Engineer: The target is a GTP cyclohydrolase 1 type 2 homolog from Mycobacterium, possibly just one domain: MSVRLADVIEVLDQAYPPRLAESWDSVGLVCGDPADVVDSVTVAVDATAAVVDEVPEGGLLLAHHPLLLRGVDTVAASTPKGALVHRLIRSGRSLFTAHTNADSASPGSPTRWRRRWV

The starting binder is a nanobody, numbered sequentially along its chain: QVQLQESGGGLVAAGGSLRLSCAASGNTSLILMMGWYRQAPGKERELVASILVTGSTDYADSVKGRFTISRDNAKNTVYLAMASLKPEDTAVYYCAARLIPIYLAGNKPNEEPVYWGQGTQVTVSS

Backbone model:
């Protein structure tokens, strides 16, 4: 039986209800197709290029801080954030953010974020 | 670090019913699937029924229409309602929980994705 990204999202939404996010925040699925199979979850504070490279292909990156909080005019690979988005999509990786909703659901510092998952 | 506690097994006459329970405790946040397997003496362990966090279910052909798996999310508990039991259903029934592998960025993973209960005996007399 295969696990879909949609299945993992449902678990994450139950743990970190989107309704708990601050009004200015950007939480939830950033990129990825909910119908795709997901083989692993990698947990990080930030979705940096180095962190993205650590995610196994077909894996979900669960990040505390939003990559695209203020939005973007372009995702062209010539831009830093566009390059990350292209890298994620081309390798079948996905990105999900649990930010102020996660702080509200389980109060603590960003450094405690990673420990919640071990 | 998920612990599974089974209950509800026992001896029952053919045609009878039983209800198995499996309560999950520990780090249950990423249990994506729970299910029941069974193993008769001298046979391989086989899937009986499974349920995803979404509520989607799957059954072995040999139990379709007789067994029903269900979940109580508030209690992290799954149930197997077994009806119209046959002597061929006699086995040790194991609860299992499957988690997706979790990695921490900068660290190497060291967790197994599947956890098992100790099993509960179901015996169906003719």
């Amino acid at each position: 039986m295969s696990v879909r990204l949609a299945d993992v999202i449902e678990v994450l939404d139950q743990a970190y209800p989107p309704r708990l996010a601050e009004s200015w925040d950007s939480v939830g699925l950033v990129c990825g197709d909910p119908a795709d199979v997901v083989d692993s979850v990698t947990v990080a504070v930030d979705a940096t290029a180095a962190v993205v490279d650590e995610v196994p292909e077909g894996g979900l990156l669960l990040a505390h801080h939003p990559l695209l909080l203020r939005g973007v005019d372009t995702v062209a690979a010539s831009t830093p954030k566009g390059a990350l988005v292209h890298r994620l999509i081309r390798s079948g990786r996905s990105l999900f953010t649990a930010h102020t909703n996660a702080d509200s659901a389980s109060p603590g510092s960003p450094t405690r974020w990673r420990r919640r998952w071990v | 670090q998920v612990q599974l506690q089974e209950s509800g097994g026992g001896l029952v006459a053919a045609g009878g019913s039983l209800r198995l329970s499996c309560a999950a405790s520990g780090n249950t946040s990423l249990i994506l699937m729970m299910g029941w397997y069974r193993q008769a003496p001298g046979k391989e362990r086989e899937l009986v029924a499974s349920i995803l966090v979404t509520g989607s279910t799957d059954y072995a052909d040999s139990v379709k229409g007789r067994f029903t798996i269900s979940r109580d999310n508030a209690k992290n508990t799954v149930y197997l309602a077994m009806a119209s039991l046959k002597p061929e259903d006699t086995a040790v029934y194991y609860c299992a929980a499957r988690l997706i592998p979790i990695y921490l960025a900068g660290n190497k993973p060291n967790e197994e994705p599947v956890y098992w209960g100790q099993g509960t005996q179901v015996t169906v007399s003719s």

What is the site like?

Analyst: It spans a short strand and neighbouring helices and loops. All structures and binding outcomes here are computed, not measured.

Engineer: Would mutating Leu32 to Val, in CDR1, improve our starting design?

Analyst: Yes, a predicted improvement, and it becomes the running best. The start has no reliable pose, whereas Val32 settles against the target's Val3. A shorter, branched side chain may fit better.

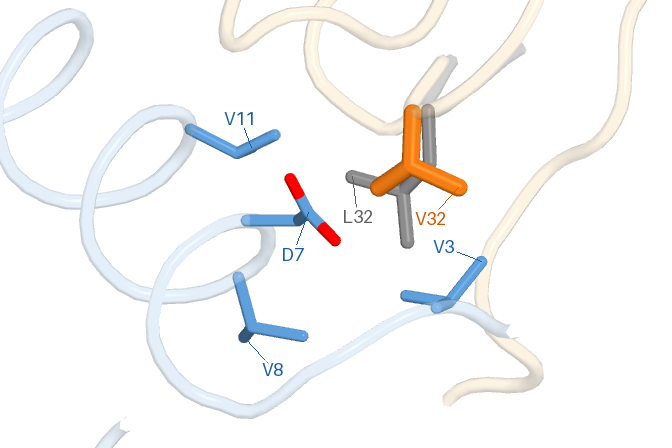
Binder Leu32 to Val near target Val3 and Val8, with the old side chain gray, the new orange and the target blue. In every panel, a dashed line is a polar contact in that particular model; only those that persist from model to model count as bonds in the text.

Engineer: Is binding better after Ile102 to Val, in CDR3?

Analyst: Predicted binding is about unchanged, so Ile stays. The smaller Val gives up the target's Val41 but still meets its Trp117, which may suffice.

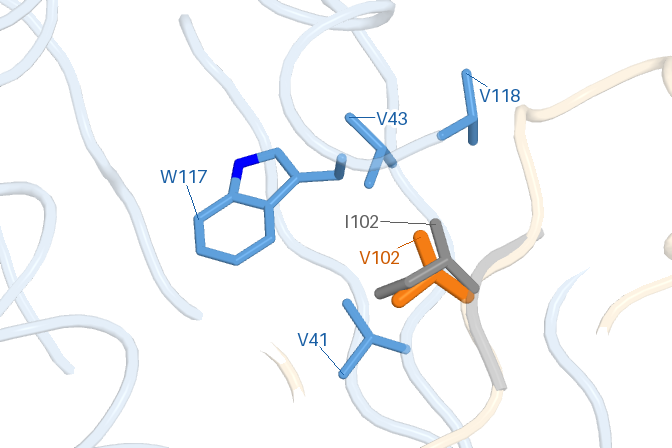
Ile102 to Val near target Val41 and Trp117.

Engineer: Should Ser50 to Tyr with Val53 to Phe, in CDR2, bind worse than the running best?

Analyst: Yes, it is expected to. Tyr50 rests more fully on the target's Met1, and Phe53 adds Val11 to its contacts with target Asp7 and Glu10. But the binder's Leu52, Thr54 and Asp58 lose contacts, including a hydrogen bond to Asp7. The rings may displace their neighbours.

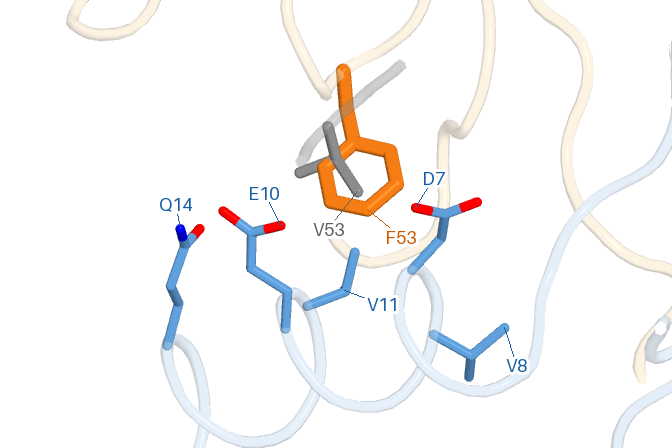
Val53 to Phe near target Asp7, Glu10 and Val11.

Engineer: Is Ile100 to Thr with Pro101 to Glu, in CDR3, an upgrade or a downgrade?

Analyst: A large predicted downgrade, leaving no dependable pose. Ile100 lies against the target's Val8, Ser40 and Val41, and Pro101 pairs backbones with Val41. Added polarity may suit that largely greasy patch poorly.

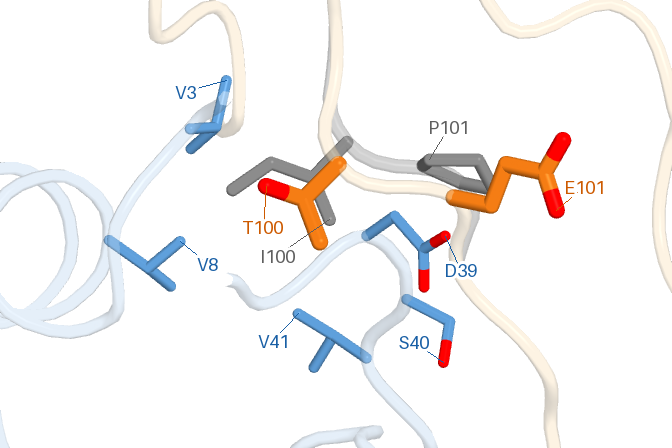
Ile100 to Thr and Pro101 to Glu near target Val8, Ser40 and Val41.

Engineer: Does Ile100 to Pro with Ile102 to Met favour binding?

Analyst: The pair disfavours predicted binding, and the pose becomes uncertain. Both isoleucines touch the target's Val41. Proline may distort the backbone, though Met could share the blame.

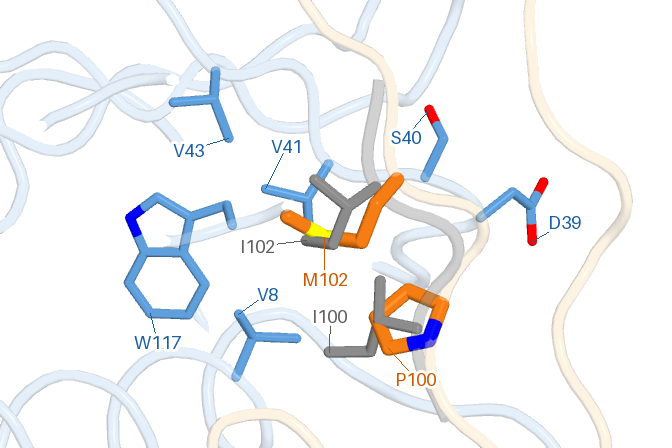
Ile100 to Pro and Ile102 to Met near target Val41 and Trp117.

Engineer: Would Pro101 to His outcompete the running best?

Analyst: Plausibly not; they look evenly matched in the prediction. His keeps the backbone hydrogen bond to target Val41 and adds contact with Ser40, suggesting the backbone matters most here.

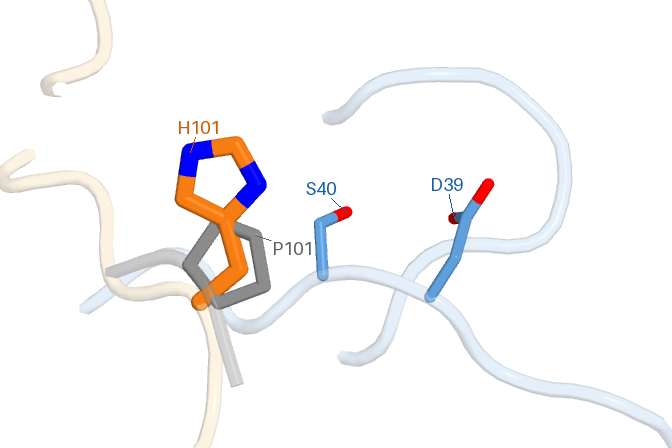
Pro101 to His near target Asp39 and Ser40.

Engineer: Would swapping in Arg98 to Lys and Leu104 to Ile, in CDR3, help?

Analyst: No, it is a predicted lateral change. Lys, like Arg, touches the target's Val3. Ile104 keeps target Val43 and Val118 but loses Arg114. Both mutations preserve side-chain character, which may explain the tolerance.

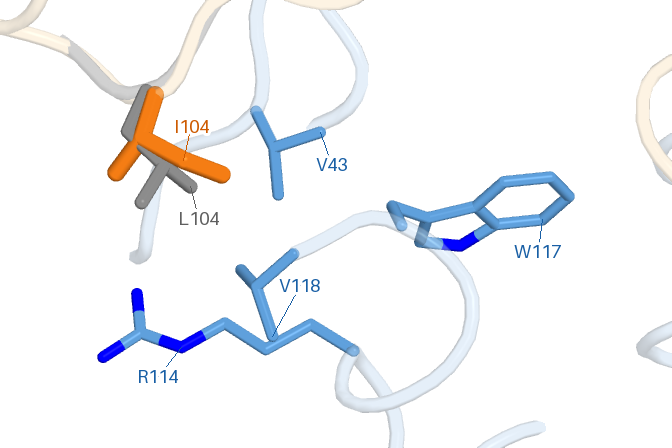
Leu104 to Ile near target Val43, Arg114 and Val118.

Engineer: Is binding better after Leu30 to Phe and Val32 to Leu, in CDR1?

Analyst: It is predicted to be worse, with no reliable pose. Leu30 normally meets the target's Trp117, and Val32 its Val3. Restoring the starting Leu32 could explain this, so Phe30 cannot be judged separately.

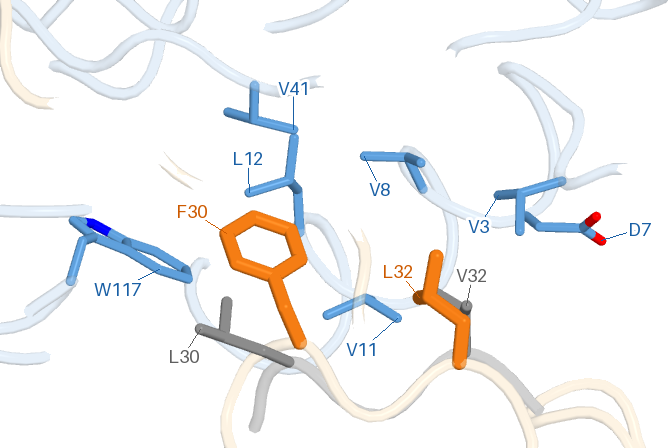
Leu30 to Phe and Val32 to Leu near target Val3 and Trp117.

Engineer: Should Leu30 to Val with Ile100 to Gln bind worse?

Analyst: Yes, far worse in the prediction, and the pose is unresolved. Val30 may fall short of the target's Trp117, while Gln100 would bring a polar amide to its Val8 and Val41.

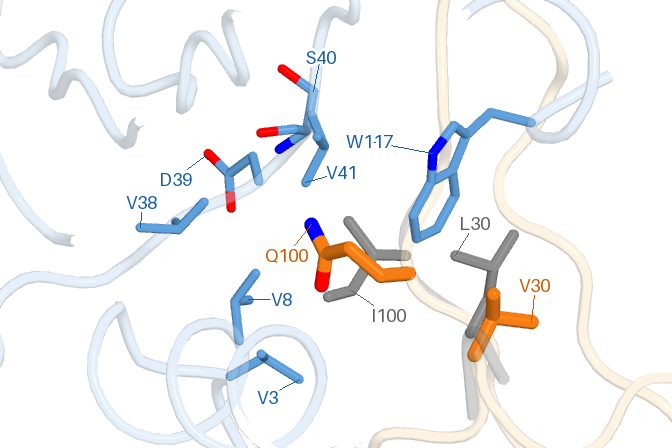
Leu30 to Val and Ile100 to Gln near target Val8, Val41 and Trp117.

Engineer: Is Ile100 to Arg with Gly106 to Trp, in CDR3, an upgrade or a downgrade?

Analyst: A large predicted downgrade, without a trustworthy pose. Arg would put charge among the target's valines. Gly106 hydrogen-bonds through its backbone to target Glu54, where a bulky ring may not fit.

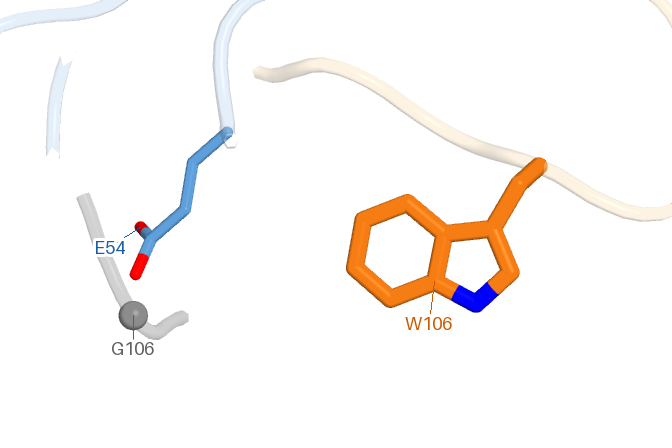
Gly106 to Trp near target Glu54, with the variant laid onto the earlier pose.

Engineer: Does Met33 to Arg, in CDR1, favour binding?

Analyst: It disfavours predicted binding and leaves the placement uncertain. Met33 only grazes the target's Met1 and Val3, but a long, charged replacement may be unwelcome beside them.

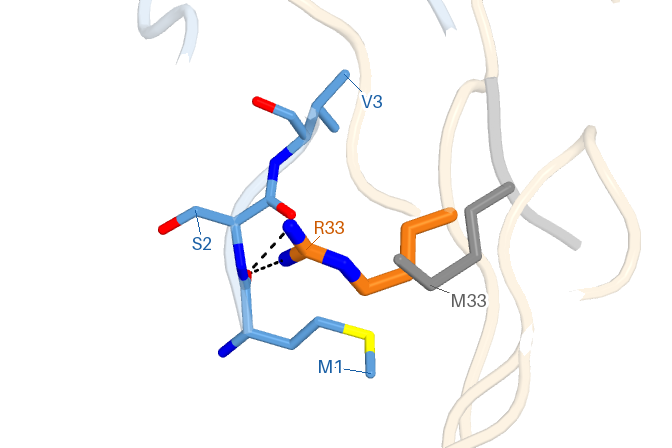
Met33 to Arg near target Met1 and Val3.

Engineer: Would Ser29 to Ala, in CDR1, outcompete the running best?

Analyst: No, it is expected to lose. Both residues merely brush the target's Val11, while binder Ile100 shifts from target Val8 to Val38 and Asp39. These contacts do not clearly explain the loss.

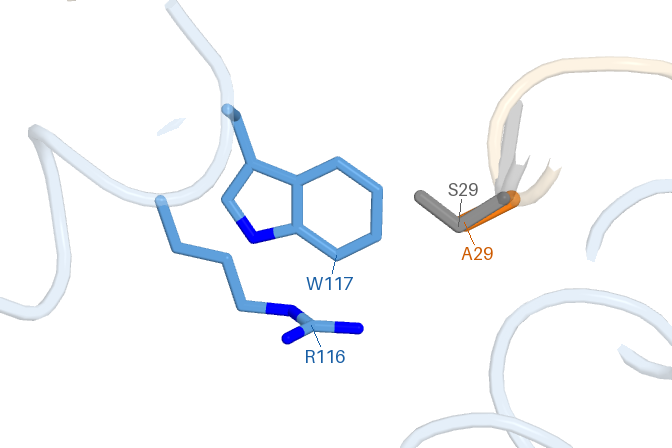
Ser29 to Ala near target Arg116 and Trp117.

Engineer: Would swapping in Val32 to Ile improve our hit?

Analyst: No, a lateral change in the prediction, so Val stays. Ile keeps target Val3 and adds Asp7 and Val8, but binder Ile100 loses Val8 and Leu104 loses target Val43. Val and Ile both branch next to the backbone, unlike Leu, so shape may matter more than size.

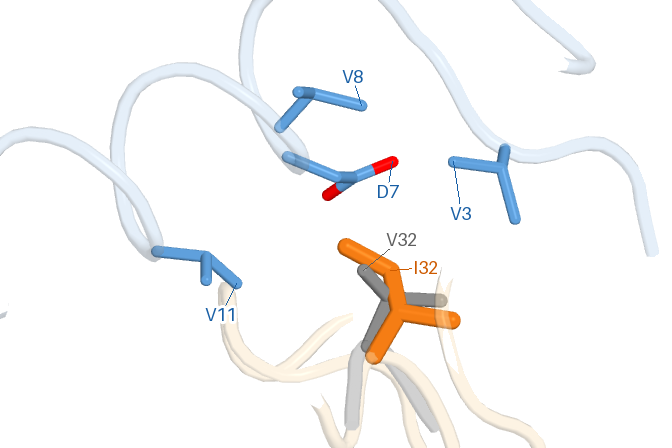
Val32 to Ile near target Val3, Asp7 and Val8.

Engineer: Is binding better after Pro101 to Leu and Val114 to Tyr, in CDR3?

Analyst: Better, yes, as modelled, and both join the running best. Leu101 keeps the backbone bond to target Val41 and leans on Ser40, while binder Arg98 gains a salt bridge to target Asp39. Binder position 114 makes no lasting target contact either way. His101 also reaches Ser40 without benefit, so the credit remains unassigned.

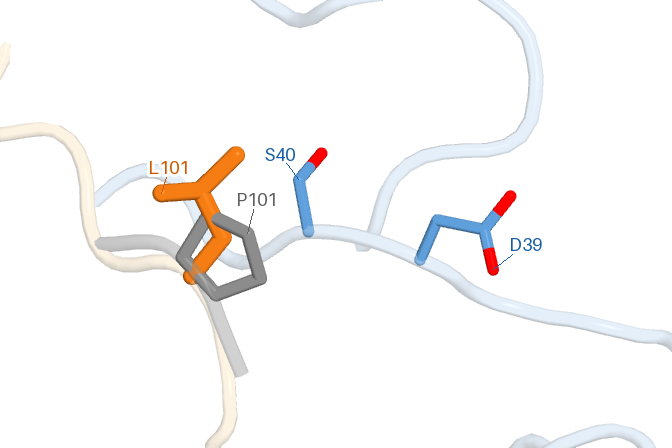
Pro101 to Leu near target Asp39 and Ser40.

Engineer: Should Met33 to Ala with Tyr103 to Arg, in CDR1 and CDR3, bind worse?

Analyst: No, predicted binding is about the same, and neither is kept. Ala33 still touches the target's Met1. Arg103 retains the backbone bonds to target Val41 and Val43, and gains a hydrogen bond to Thr42 and a salt bridge to Glu54. Losing Tyr's contacts with target Ser40 and Pro56 may offset that.

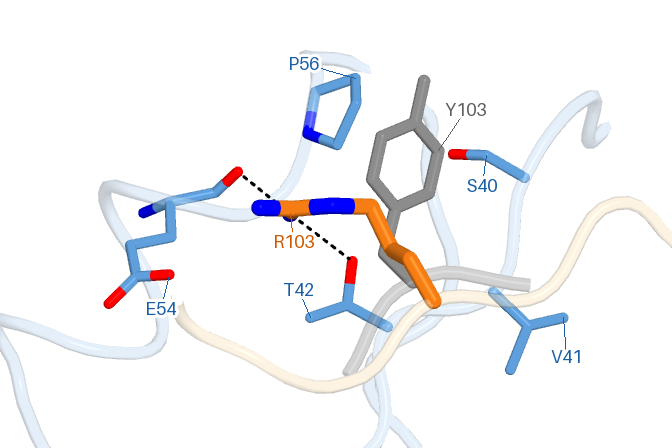
Tyr103 to Arg near target Thr42, Glu54 and Pro56.

Engineer: Is Tyr103 to Lys with Pro109 to Phe, in CDR3, an upgrade or a downgrade?

Analyst: A large predicted upgrade, and both are carried forward. Lys103 keeps the backbone pairing and forms a salt bridge with target Glu54. Phe109, unlike Pro, reaches the target, covering Ser40 and Pro56 as Tyr103 did. The pair may succeed by adding charge while preserving aromatic packing, though neither mutation is tested alone.

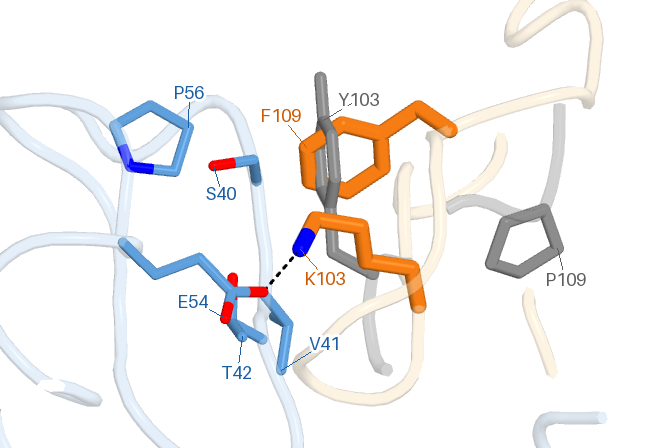
Tyr103 to Lys and Pro109 to Phe near target Ser40, Glu54 and Pro56.

Engineer: Does Ser29 to Ala with Leu52 to Thr, in CDR1 and CDR2, favour binding?

Analyst: It neither helps nor harms predicted binding, so the running best stands. Ala29 loses a glancing contact with target Arg116. Thr52 gives up target Met1 but hydrogen-bonds to Asp7, perhaps an even trade.

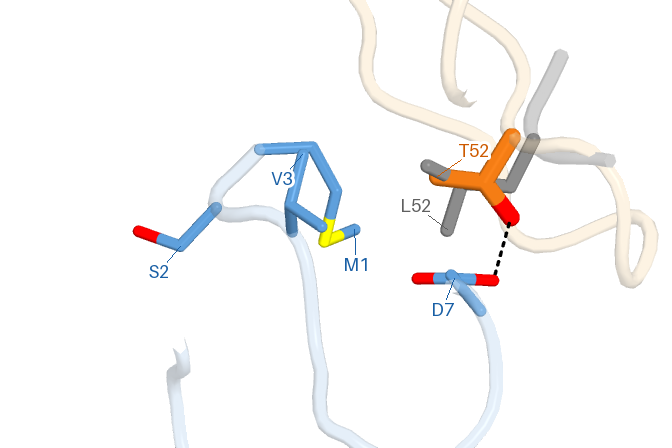
Leu52 to Thr near target Met1 and Asp7.

Engineer: Which design is best overall?

Analyst: The one carrying Val32, Leu101, Lys103, Phe109 and Tyr114, which has a confidently modelled interface and is predicted to bind far better than the start: QVQLQESGGGLVAAGGSLRLSCAASGNTSLIVMMGWYRQAPGKERELVASILVTGSTDYADSVKGRFTISRDNAKNTVYLAMASLKPEDTAVYYCAARLILIKLAGNKFNEEPYYWGQGTQVTVSS

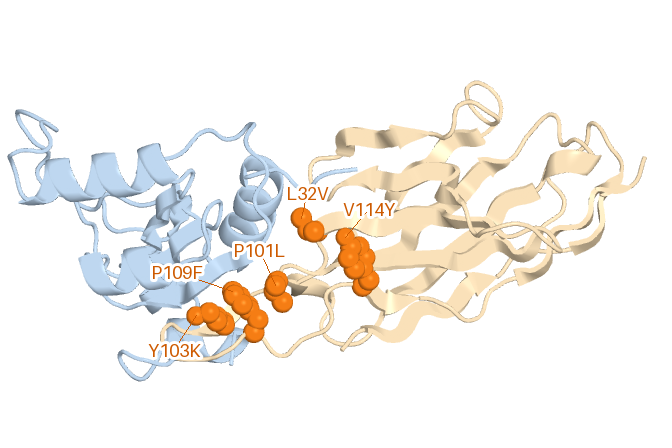
The final complex, target pale blue and binder pale orange, with side chains that differ from the start as orange spheres.

Engineer: What does this target want from a binder?

Analyst: The predictions favour a CDR3 that pairs with the target's strand at Val41 and Val43, through the backbones of binder residues 101, 103 and 105. Branched hydrophobic side chains at binder positions 100, 102 and 104 cover the target's valines and Trp117. Leu30 also meets Trp117, and Val or Ile at 32 suits target Val3.

Around that core, they favour binder Lys103 facing target Glu54 together with Phe109 over Ser40 and Pro56. Binder Arg98 pairs with target Asp39, and Thr54 hydrogen-bonds to target Asp7.

They disfavour the binder's Leu32, Arg33, and rings at 50 and 53 together. Every variant replacing Ile100 also fares worse, though always with a second mutation, so keeping it is the cautious choice.